# Minibinder mutations against a Suillineae DRBM domain-containing protein

The target was a DRBM domain-containing protein from Suillineae.

Target sequence: MSPANQNHYAMRLNNFFQKRYGASAHQRHQYEVTSGGPQNHLLWEGTYLIEGIKYGVGQGSNKGDAKEAAAEDTIKLLAREGVIVP

Starting minibinder: MSEEERRILREMEEELRRLLREYQELFDRGASPEEKIRVGRKIMRAIRKIQKFLKRAGGYDKKAREKYTRMYVLHAKFVEVAEEELRAQQ

Folding the sequences together gives this model.
Amino acid sequence: MSPANQNHYAMRLNNFFQKRYGASAHQRHQYEVTSGGPQNHLLWEGTYLIEGIKYGVGQGSNKGDAKEAAAEDTIKLLAREGVIVP
Amino acid sequence: MSEEERRILREMEEELRRLLREYQELFDRGASPEEKIRVGRKIMRAIRKIQKFLKRAGGYDKKAREKYTRMYVLHAKFVEVAEEELRAQQ
Repeated sequence: MSPANQNHYAMRLNNFFQKRYGASAHQRHQYEVTSGGPQNHLLWEGTYLIEGIKYGVGQGSNKGDAKEAAAEDTIKLLAREGVIVP
Repeated sequence: MSEEERRILREMEEELRRLLREYQELFDRGASPEEKIRVGRKIMRAIRKIQKFLKRAGGYDKKAREKYTRMYVLHAKFVEVAEEELRAQQ
């Protein structure tokens, strides 16, 4: 755990999938990332899929930030549906 | 939707919320695959009941369809994993 970084959304989400899916977690969720925009202002967009269904989407100036934003959005969507990611 | 229909929907949604809390607790305490299957199937039935009601009452719009479909698919897959876990114990 990194005490200096309180935004561990991707790790929390991965732990949740491991707890719910066990050994098949890798097969049951995916993360996709693309980039776009002008070369001097490249923007990354990430998307989580659960069972092939799009969940949260996030953007950032690098791949890591996009993944954290997508994970946060996924966690919020799950919470709205009554599924809590601790 | 009439006031009576809104009351019925609220009751079904409260039952679904109750079941979702129970399901979370099962995973928190490492409950057996049998219990995960039992409660997971109750959740799936509760979702279908709400979907059927909304279709009849006229409230099954795009947002509701997307929400309840995602919830159903998610819990169907949680149950599927618990069923595999149970078979692995036998």

All structures and binding effects here were computed and would need confirming by experiment.

## Step 1: tyrosine in place of Gln24 and of Arg70

Per the model, tyrosine at binder positions 24 and 70 probably lowered affinity sharply. Gln24, on helix 1, had hydrogen-bonded to the target's Arg20 and Ile84 backbone. Arg70, on helix 3, had lain against target Ile53 and Tyr55 and formed a salt bridge with Glu81, which a neutral ring cannot do. The variant had no reliable pose, and the starting design remained the running best.

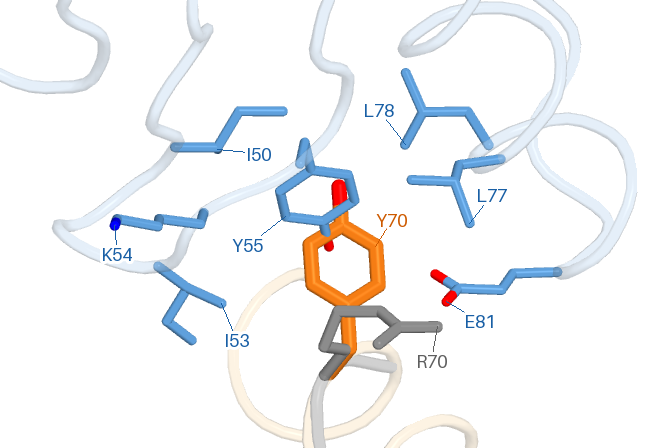
Tyrosine in place of Arg70, overlaid on the earlier pose near target Ile53, Tyr55 and Glu81, with the old side chain gray, the new one orange and target residues blue. Here and below, any dashes link polar atoms that lie close in one sampled model; some don't hold up in repeat predictions, and the text doesn't count them.

## Step 2: aspartate in place of Leu20, tyrosine in place of Phe27, arginine in place of His75

The predicted outcome of introducing Asp20, Tyr27 and Arg75 was a gain in binding. Asp20 settled against target Gly82, which leucine had only grazed, while Tyr27 kept the ring contact with target Arg20. His75 had scarcely reached target Val83, whereas the longer arginine hydrogen-bonded to the Glu81 backbone. The credit could not be divided, and all three were carried forward.

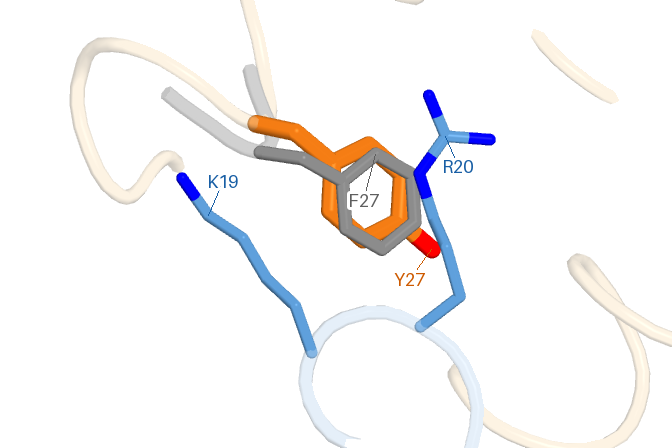
Tyrosine in place of Phe27, beside target Lys19 and Arg20.

## Step 3: tyrosine in place of Asp20, glutamine in place of Arg75, valine in place of Phe78

With Tyr20, Gln75 and Val78, predicted binding deteriorated severely relative to the running best. No credible pose emerged. The binder's Phe78 had rested on target Phe16, Arg20 and Tyr21, a surface valine is probably too small to cover, though the new contacts from step 2 were also at stake.

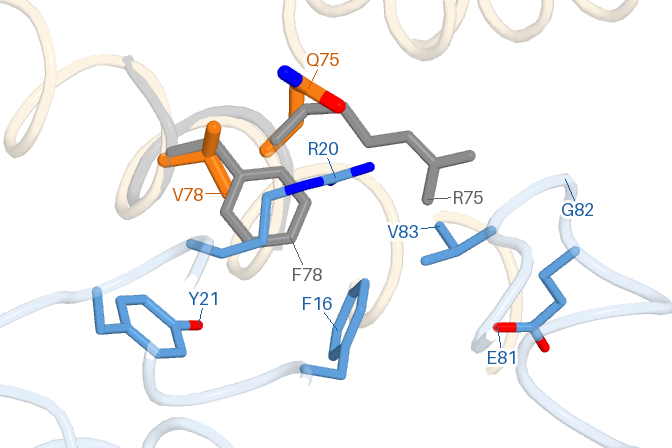
Valine in place of Phe78 and glutamine in place of Arg75, overlaid on the earlier pose near target Phe16, Arg20, Tyr21 and Glu81.

## Step 4: phenylalanine in place of Arg17, serine in place of Ala82

After Phe17 and Ser82 went in, modelled binding was better than that of the running best. Arg17 had made no lasting contact, but phenylalanine lay on target Gly82, where the lack of a side chain lets a ring approach the backbone. Position 82 of the binder stayed clear of the target. Binder Tyr23 and Gln24 picked up target Arg20 and Pro86, respectively, while binder Glu84 lost a salt bridge to target Arg28. Both mutations were kept.

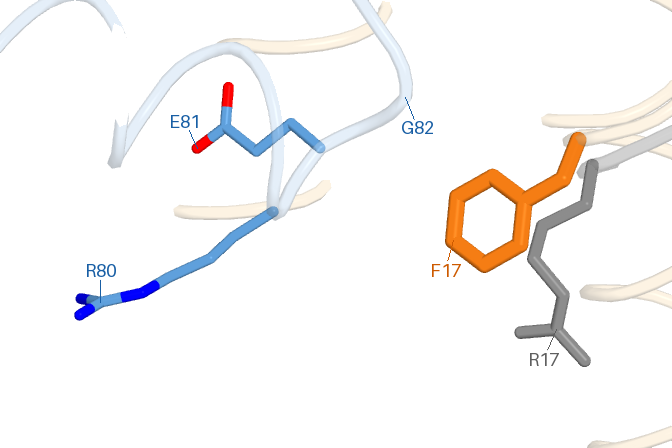
Phenylalanine in place of Arg17, beside target Arg80, Glu81 and Gly82.

## Step 5: glutamate in place of Gln24, alanine in place of Glu25

Per the model, Glu24 with Ala25 probably boosted affinity. Glutamate gave up glutamine's contacts with target Arg20 and Pro86, but stayed against Ile84 and hydrogen-bonded to its backbone, where an NH would suit a carboxylate. Binder Arg21 also gained a hydrogen bond to the target's Gly82 backbone. Position 25 made no steady contact either way. This pair joined the running best.

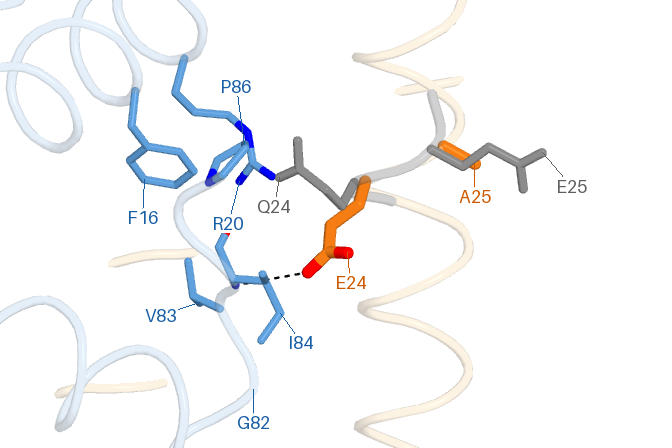
Glutamate in place of Gln24 and alanine in place of Glu25, with target Arg20, Gly82, Ile84 and Pro86.

## Step 6: asparagine in place of Glu24, arginine in place of Lys77

The computed outcome of Asn24 with Arg77 was a large loss of binding. The shorter asparagine hydrogen-bonded to target Arg20 and the Gly82 backbone instead of Ile84, and binder Arg21 lost its own bond to Gly82. Arg77 added a salt bridge to target Glu51 and contact with Tyr21 and Arg28, but, like lysine, sat near Arg28's positive charge.

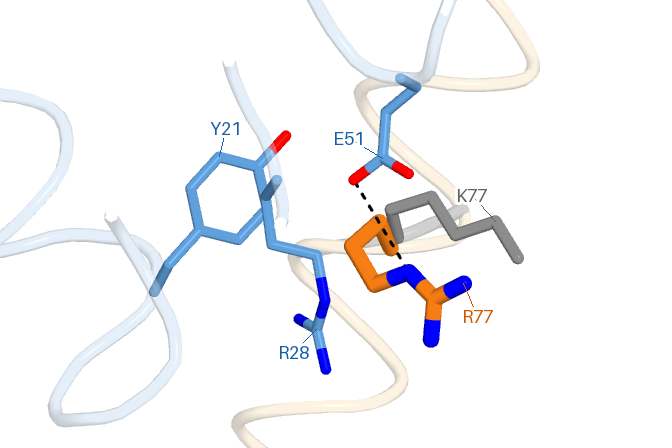
Arginine in place of Lys77, among target Tyr21, Arg28 and Glu51.

## Step 7: tryptophan in place of Glu24, tyrosine in place of Leu74

With Trp24 and Tyr74, expected binding deteriorated sharply. The model could not place this binder with confidence. Leu74 had only skimmed target Tyr21, Ile50, Tyr55, Leu78 and Val83. Either large ring may have crowded the interface, and tryptophan also removed the carboxylate facing target Ile84.

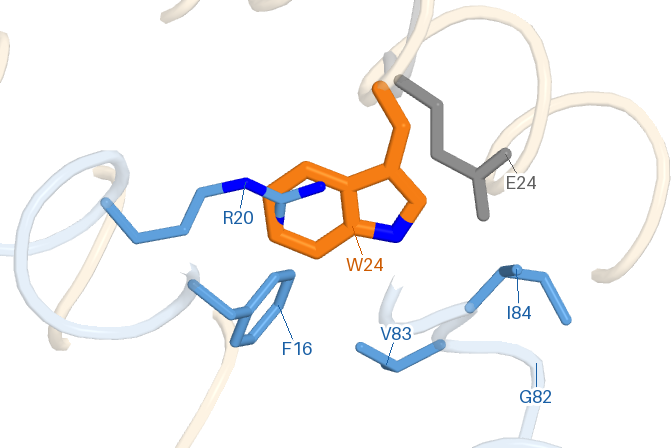
Tryptophan in place of Glu24, overlaid on the earlier pose near target Arg20, Val83 and Ile84.

## Step 8: methionine in place of Phe17, glutamine in place of Glu24, histidine in place of Arg75

After the change to Met17, Gln24 and His75, predicted binding was far worse than that of the running best. Phe17 had covered target Glu81 and Gly82, whereas methionine just brushed Gly82. Gln24 left target Ile84 for Arg20, and His75 lacked arginine's bond to the Glu81 backbone. Binder Arg21 let go of Gly82 too, so the hold on this whole segment loosened.

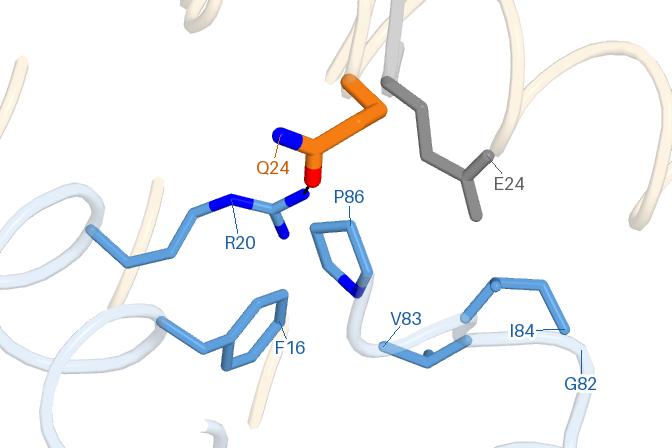
Glutamine in place of Glu24, with target Arg20, Gly82 and Ile84.

## Step 9: lysine in place of Tyr23, glutamine in place of Glu84

Per the model, Lys23 with Gln84 probably cut affinity steeply. A ring lying on target Arg20 became a positive charge beside it. Binder Glu24 switched from target Ile84 to a salt bridge with Arg20, and binder Arg21 lost its bond to Gly82. The binder's residue 84 hardly met target Arg28 in either form, making repulsion at position 23 the likelier cause.

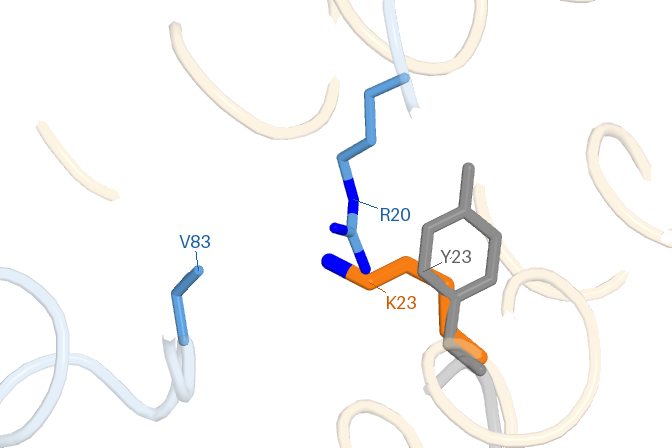
Lysine in place of Tyr23, near target Arg20 and Val83.

## Step 10: glutamine in place of Glu24, alanine in place of Val73

The modelled outcome of Gln24 with Ala73 was a heavy loss of binding. Glutamine touched target Ile84 and Pro86 but again hydrogen-bonded to Arg20 instead of the Ile84 backbone. Binder Arg21 traded its Gly82 bond for contact with Ile84. On helix 3, alanine lost valine's hydrophobic contact with target Ile53, so both helices gave something up.

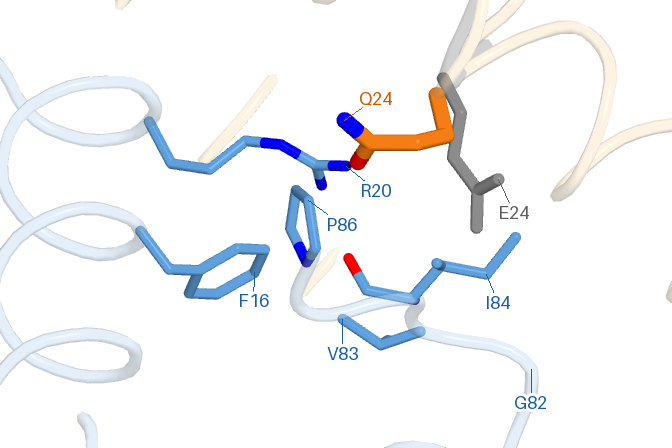
Glutamine in place of Glu24, with target Arg20, Ile84 and Pro86.

## Step 11: glutamate in place of Asp20, methionine in place of Leu74

With Glu20 and Met74, computed binding deteriorated greatly. Glutamate rested on target Gly82 as aspartate had, and methionine fitted against target Ile50, Tyr55 and Leu78 more closely than leucine. The contacts did not explain this result.

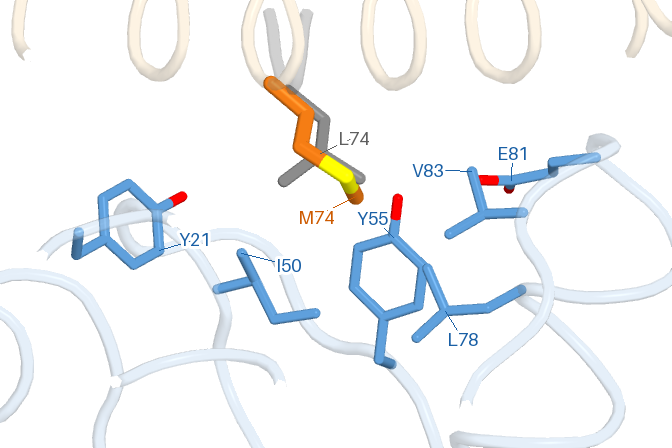
Methionine in place of Leu74, near target Ile50, Tyr55 and Leu78.

## Step 12: asparagine in place of Asp20, serine in place of Arg75, alanine in place of Phe78

After Asn20, Ser75 and Ala78 went in, expected binding was much worse than that of the running best. Asn20 hydrogen-bonded to the target's Glu81 backbone, which Ser75 no longer reached. Ala78 kept target Arg20 but lost Phe16 and Tyr21, presumably leaving that aromatic patch poorly covered. Binder Arg21 and Glu24 also lost their backbone bonds, with Glu24 turning to target Arg20.

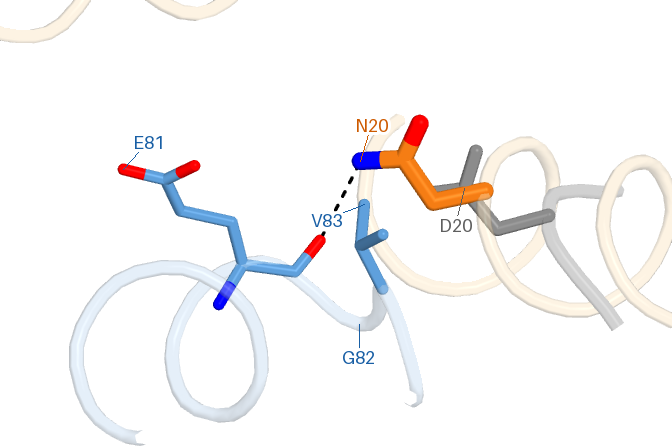
Asparagine in place of Asp20, beside target Glu81, Gly82 and Val83.

## Step 13: lysine in place of Met71, glutamine in place of Glu80

Per the model, Lys71 with Gln80 probably reduced affinity drastically. Met71 had leaned on target Glu81, and binder Glu80 had formed a salt bridge with target Arg28. Lysine might have seemed a good partner for Glu81, but no dependable pose was found. Losing the acid may also have left binder Lys77 uncompensated beside Arg28.

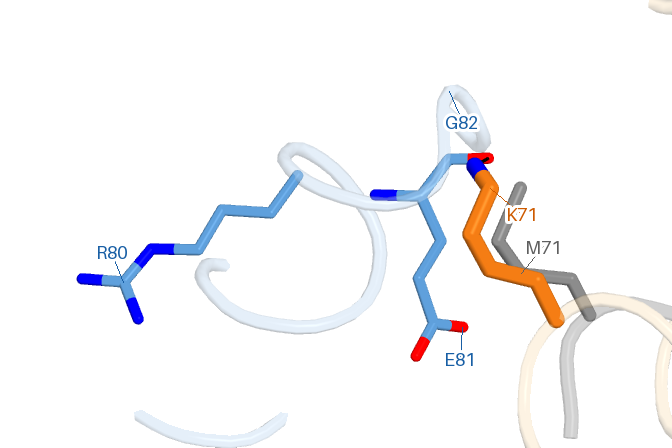
Lysine in place of Met71, near target Arg80, Glu81 and Gly82.

## Step 14: isoleucine in place of Tyr27, arginine in place of Lys77

The predicted outcome of Ile27 with Arg77 was a loss of binding, though milder than in step 6. Isoleucine still met target Lys19 and Arg20, but without the aromatic face that suits cationic side chains. Arg77 again bridged to target Glu51 while staying near Arg28, and binder Asp20 slipped off target Gly82.

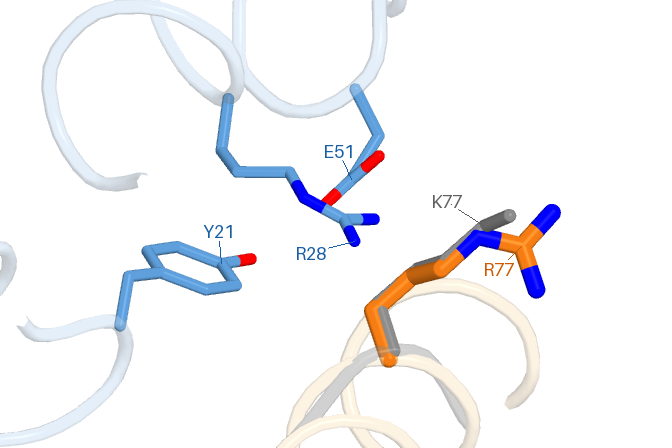
Arginine in place of Lys77, with target Tyr21, Arg28 and Glu51.

## Step 15: tyrosine in place of Asp20, lysine in place of Glu24, serine in place of Phe78

With Tyr20, Lys24 and Ser78, modelled binding deteriorated sharply. There was no trustworthy pose to inspect. The mutations added bulk at target Gly82, reversed a charge near target Arg20 and removed the ring on target Phe16 and Tyr21, and any of these could have mattered.

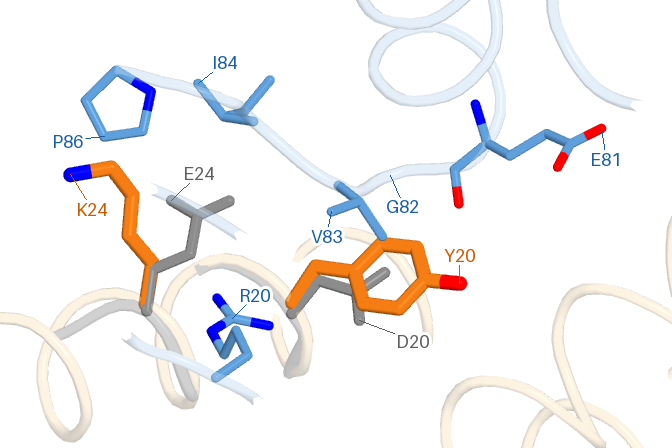
Lysine in place of Glu24 and tyrosine in place of Asp20, overlaid on the earlier pose near target Arg20, Gly82 and Ile84.

## Step 16: leucine in place of Lys77, tyrosine in place of Phe78

After the change to Leu77 and Tyr78, computed binding was far below that of the running best. Leucine removed the like-charge pairing and lay against target Tyr21, Arg28 and Glu51. Tyr78 hydrogen-bonded to target Arg20 but lost Phe16, perhaps because its hydroxyl fitted poorly there. Binder Tyr27 gained a bond to the target's Lys19 backbone, yet Asp20 and Glu24 came away from target Gly82 and Ile84.

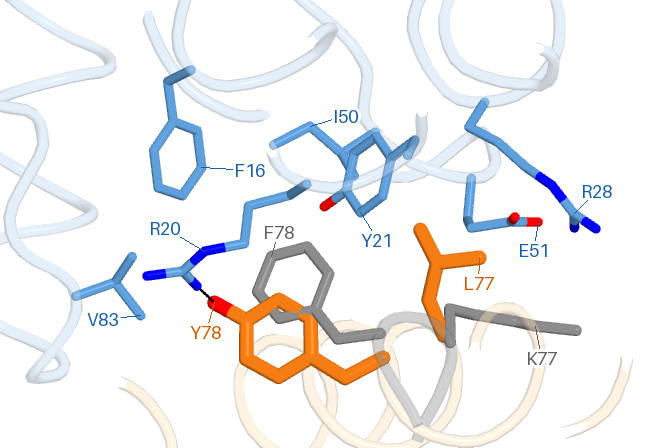
Tyrosine in place of Phe78 and leucine in place of Lys77, with target Phe16, Arg20, Tyr21, Arg28 and Glu51.

## Step 17: leucine in place of Asp20, isoleucine in place of Tyr27

Per the model, Leu20 with Ile27 probably weakened affinity greatly. Leucine kept contact with target Gly82, but isoleucine only grazed target Lys19 and Arg20. Binder Phe17 and Arg21 lost their hold on Gly82, and Glu24 again swapped its Ile84 bond for a salt bridge to Arg20, suggesting that helix 1 had shifted.

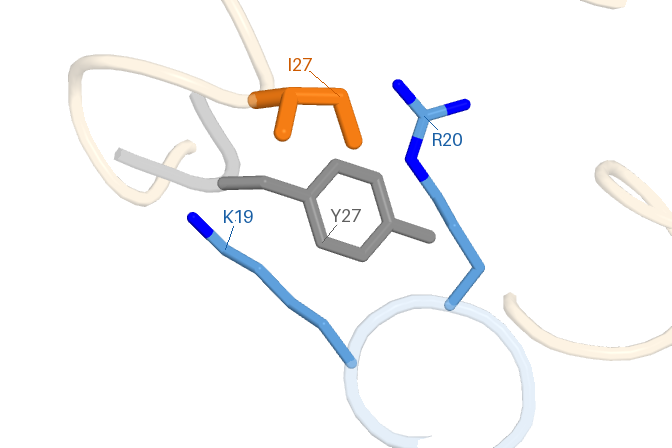
Isoleucine in place of Tyr27, beside target Lys19 and Arg20.

## The final design and what the target wants

The best design came from step 5 and carried Phe17, Asp20, Glu24, Ala25, Tyr27, Arg75 and Ser82. It had a confidently modelled interface and was predicted to bind far better than the start.

Final sequence: MSEEERRILREMEEELFRLDREYEALYDRGASPEEKIRVGRKIMRAIRKIQKFLKRAGGYDKKAREKYTRMYVLRAKFVEVSEEELRAQQ

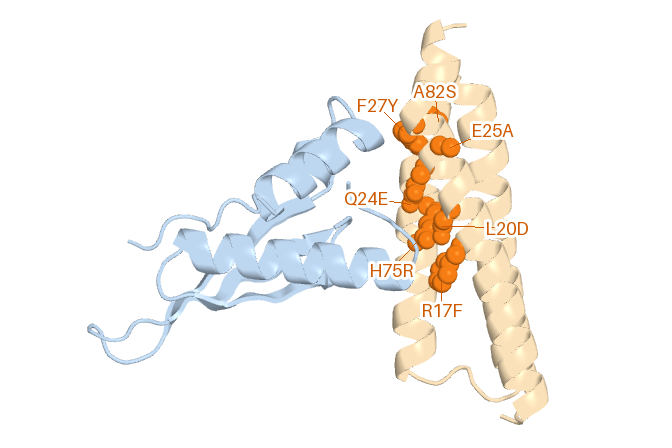
The final complex, with the target pale blue, the binder pale orange and side chains that differ from the start as orange spheres.

Because mutations always came in groups, preferences at single positions are inferences. The predictions favored gripping the target's backbone from Glu81 to Ile84, with binder Phe17 and Asp20 against Gly82 and hydrogen bonds from Arg75 to Glu81, Arg21 to Gly82 and Glu24 to Ile84. They also favored aromatic rings: binder Tyr23 and Tyr27 on target Arg20, and Phe78 across target Phe16, Arg20 and Tyr21.

Elsewhere on helix 3, the favored design paired binder Arg70 with target Glu81 and binder Glu80 with target Arg28. The hydrophobic Met71, Val73 and Val81 rested on target Glu81, Ile53 and Tyr21, respectively.

The predictions argued against large rings at binder positions 20, 24 and 74, lysine at 23 or 24, isoleucine at 27, and shrinking or hydroxylating Phe78. Extra salt bridges to target Arg20 or Glu51 appeared only in variants predicted to bind worse, usually alongside the loss of backbone hydrogen bonds, so those backbone bonds looked the better thing to protect.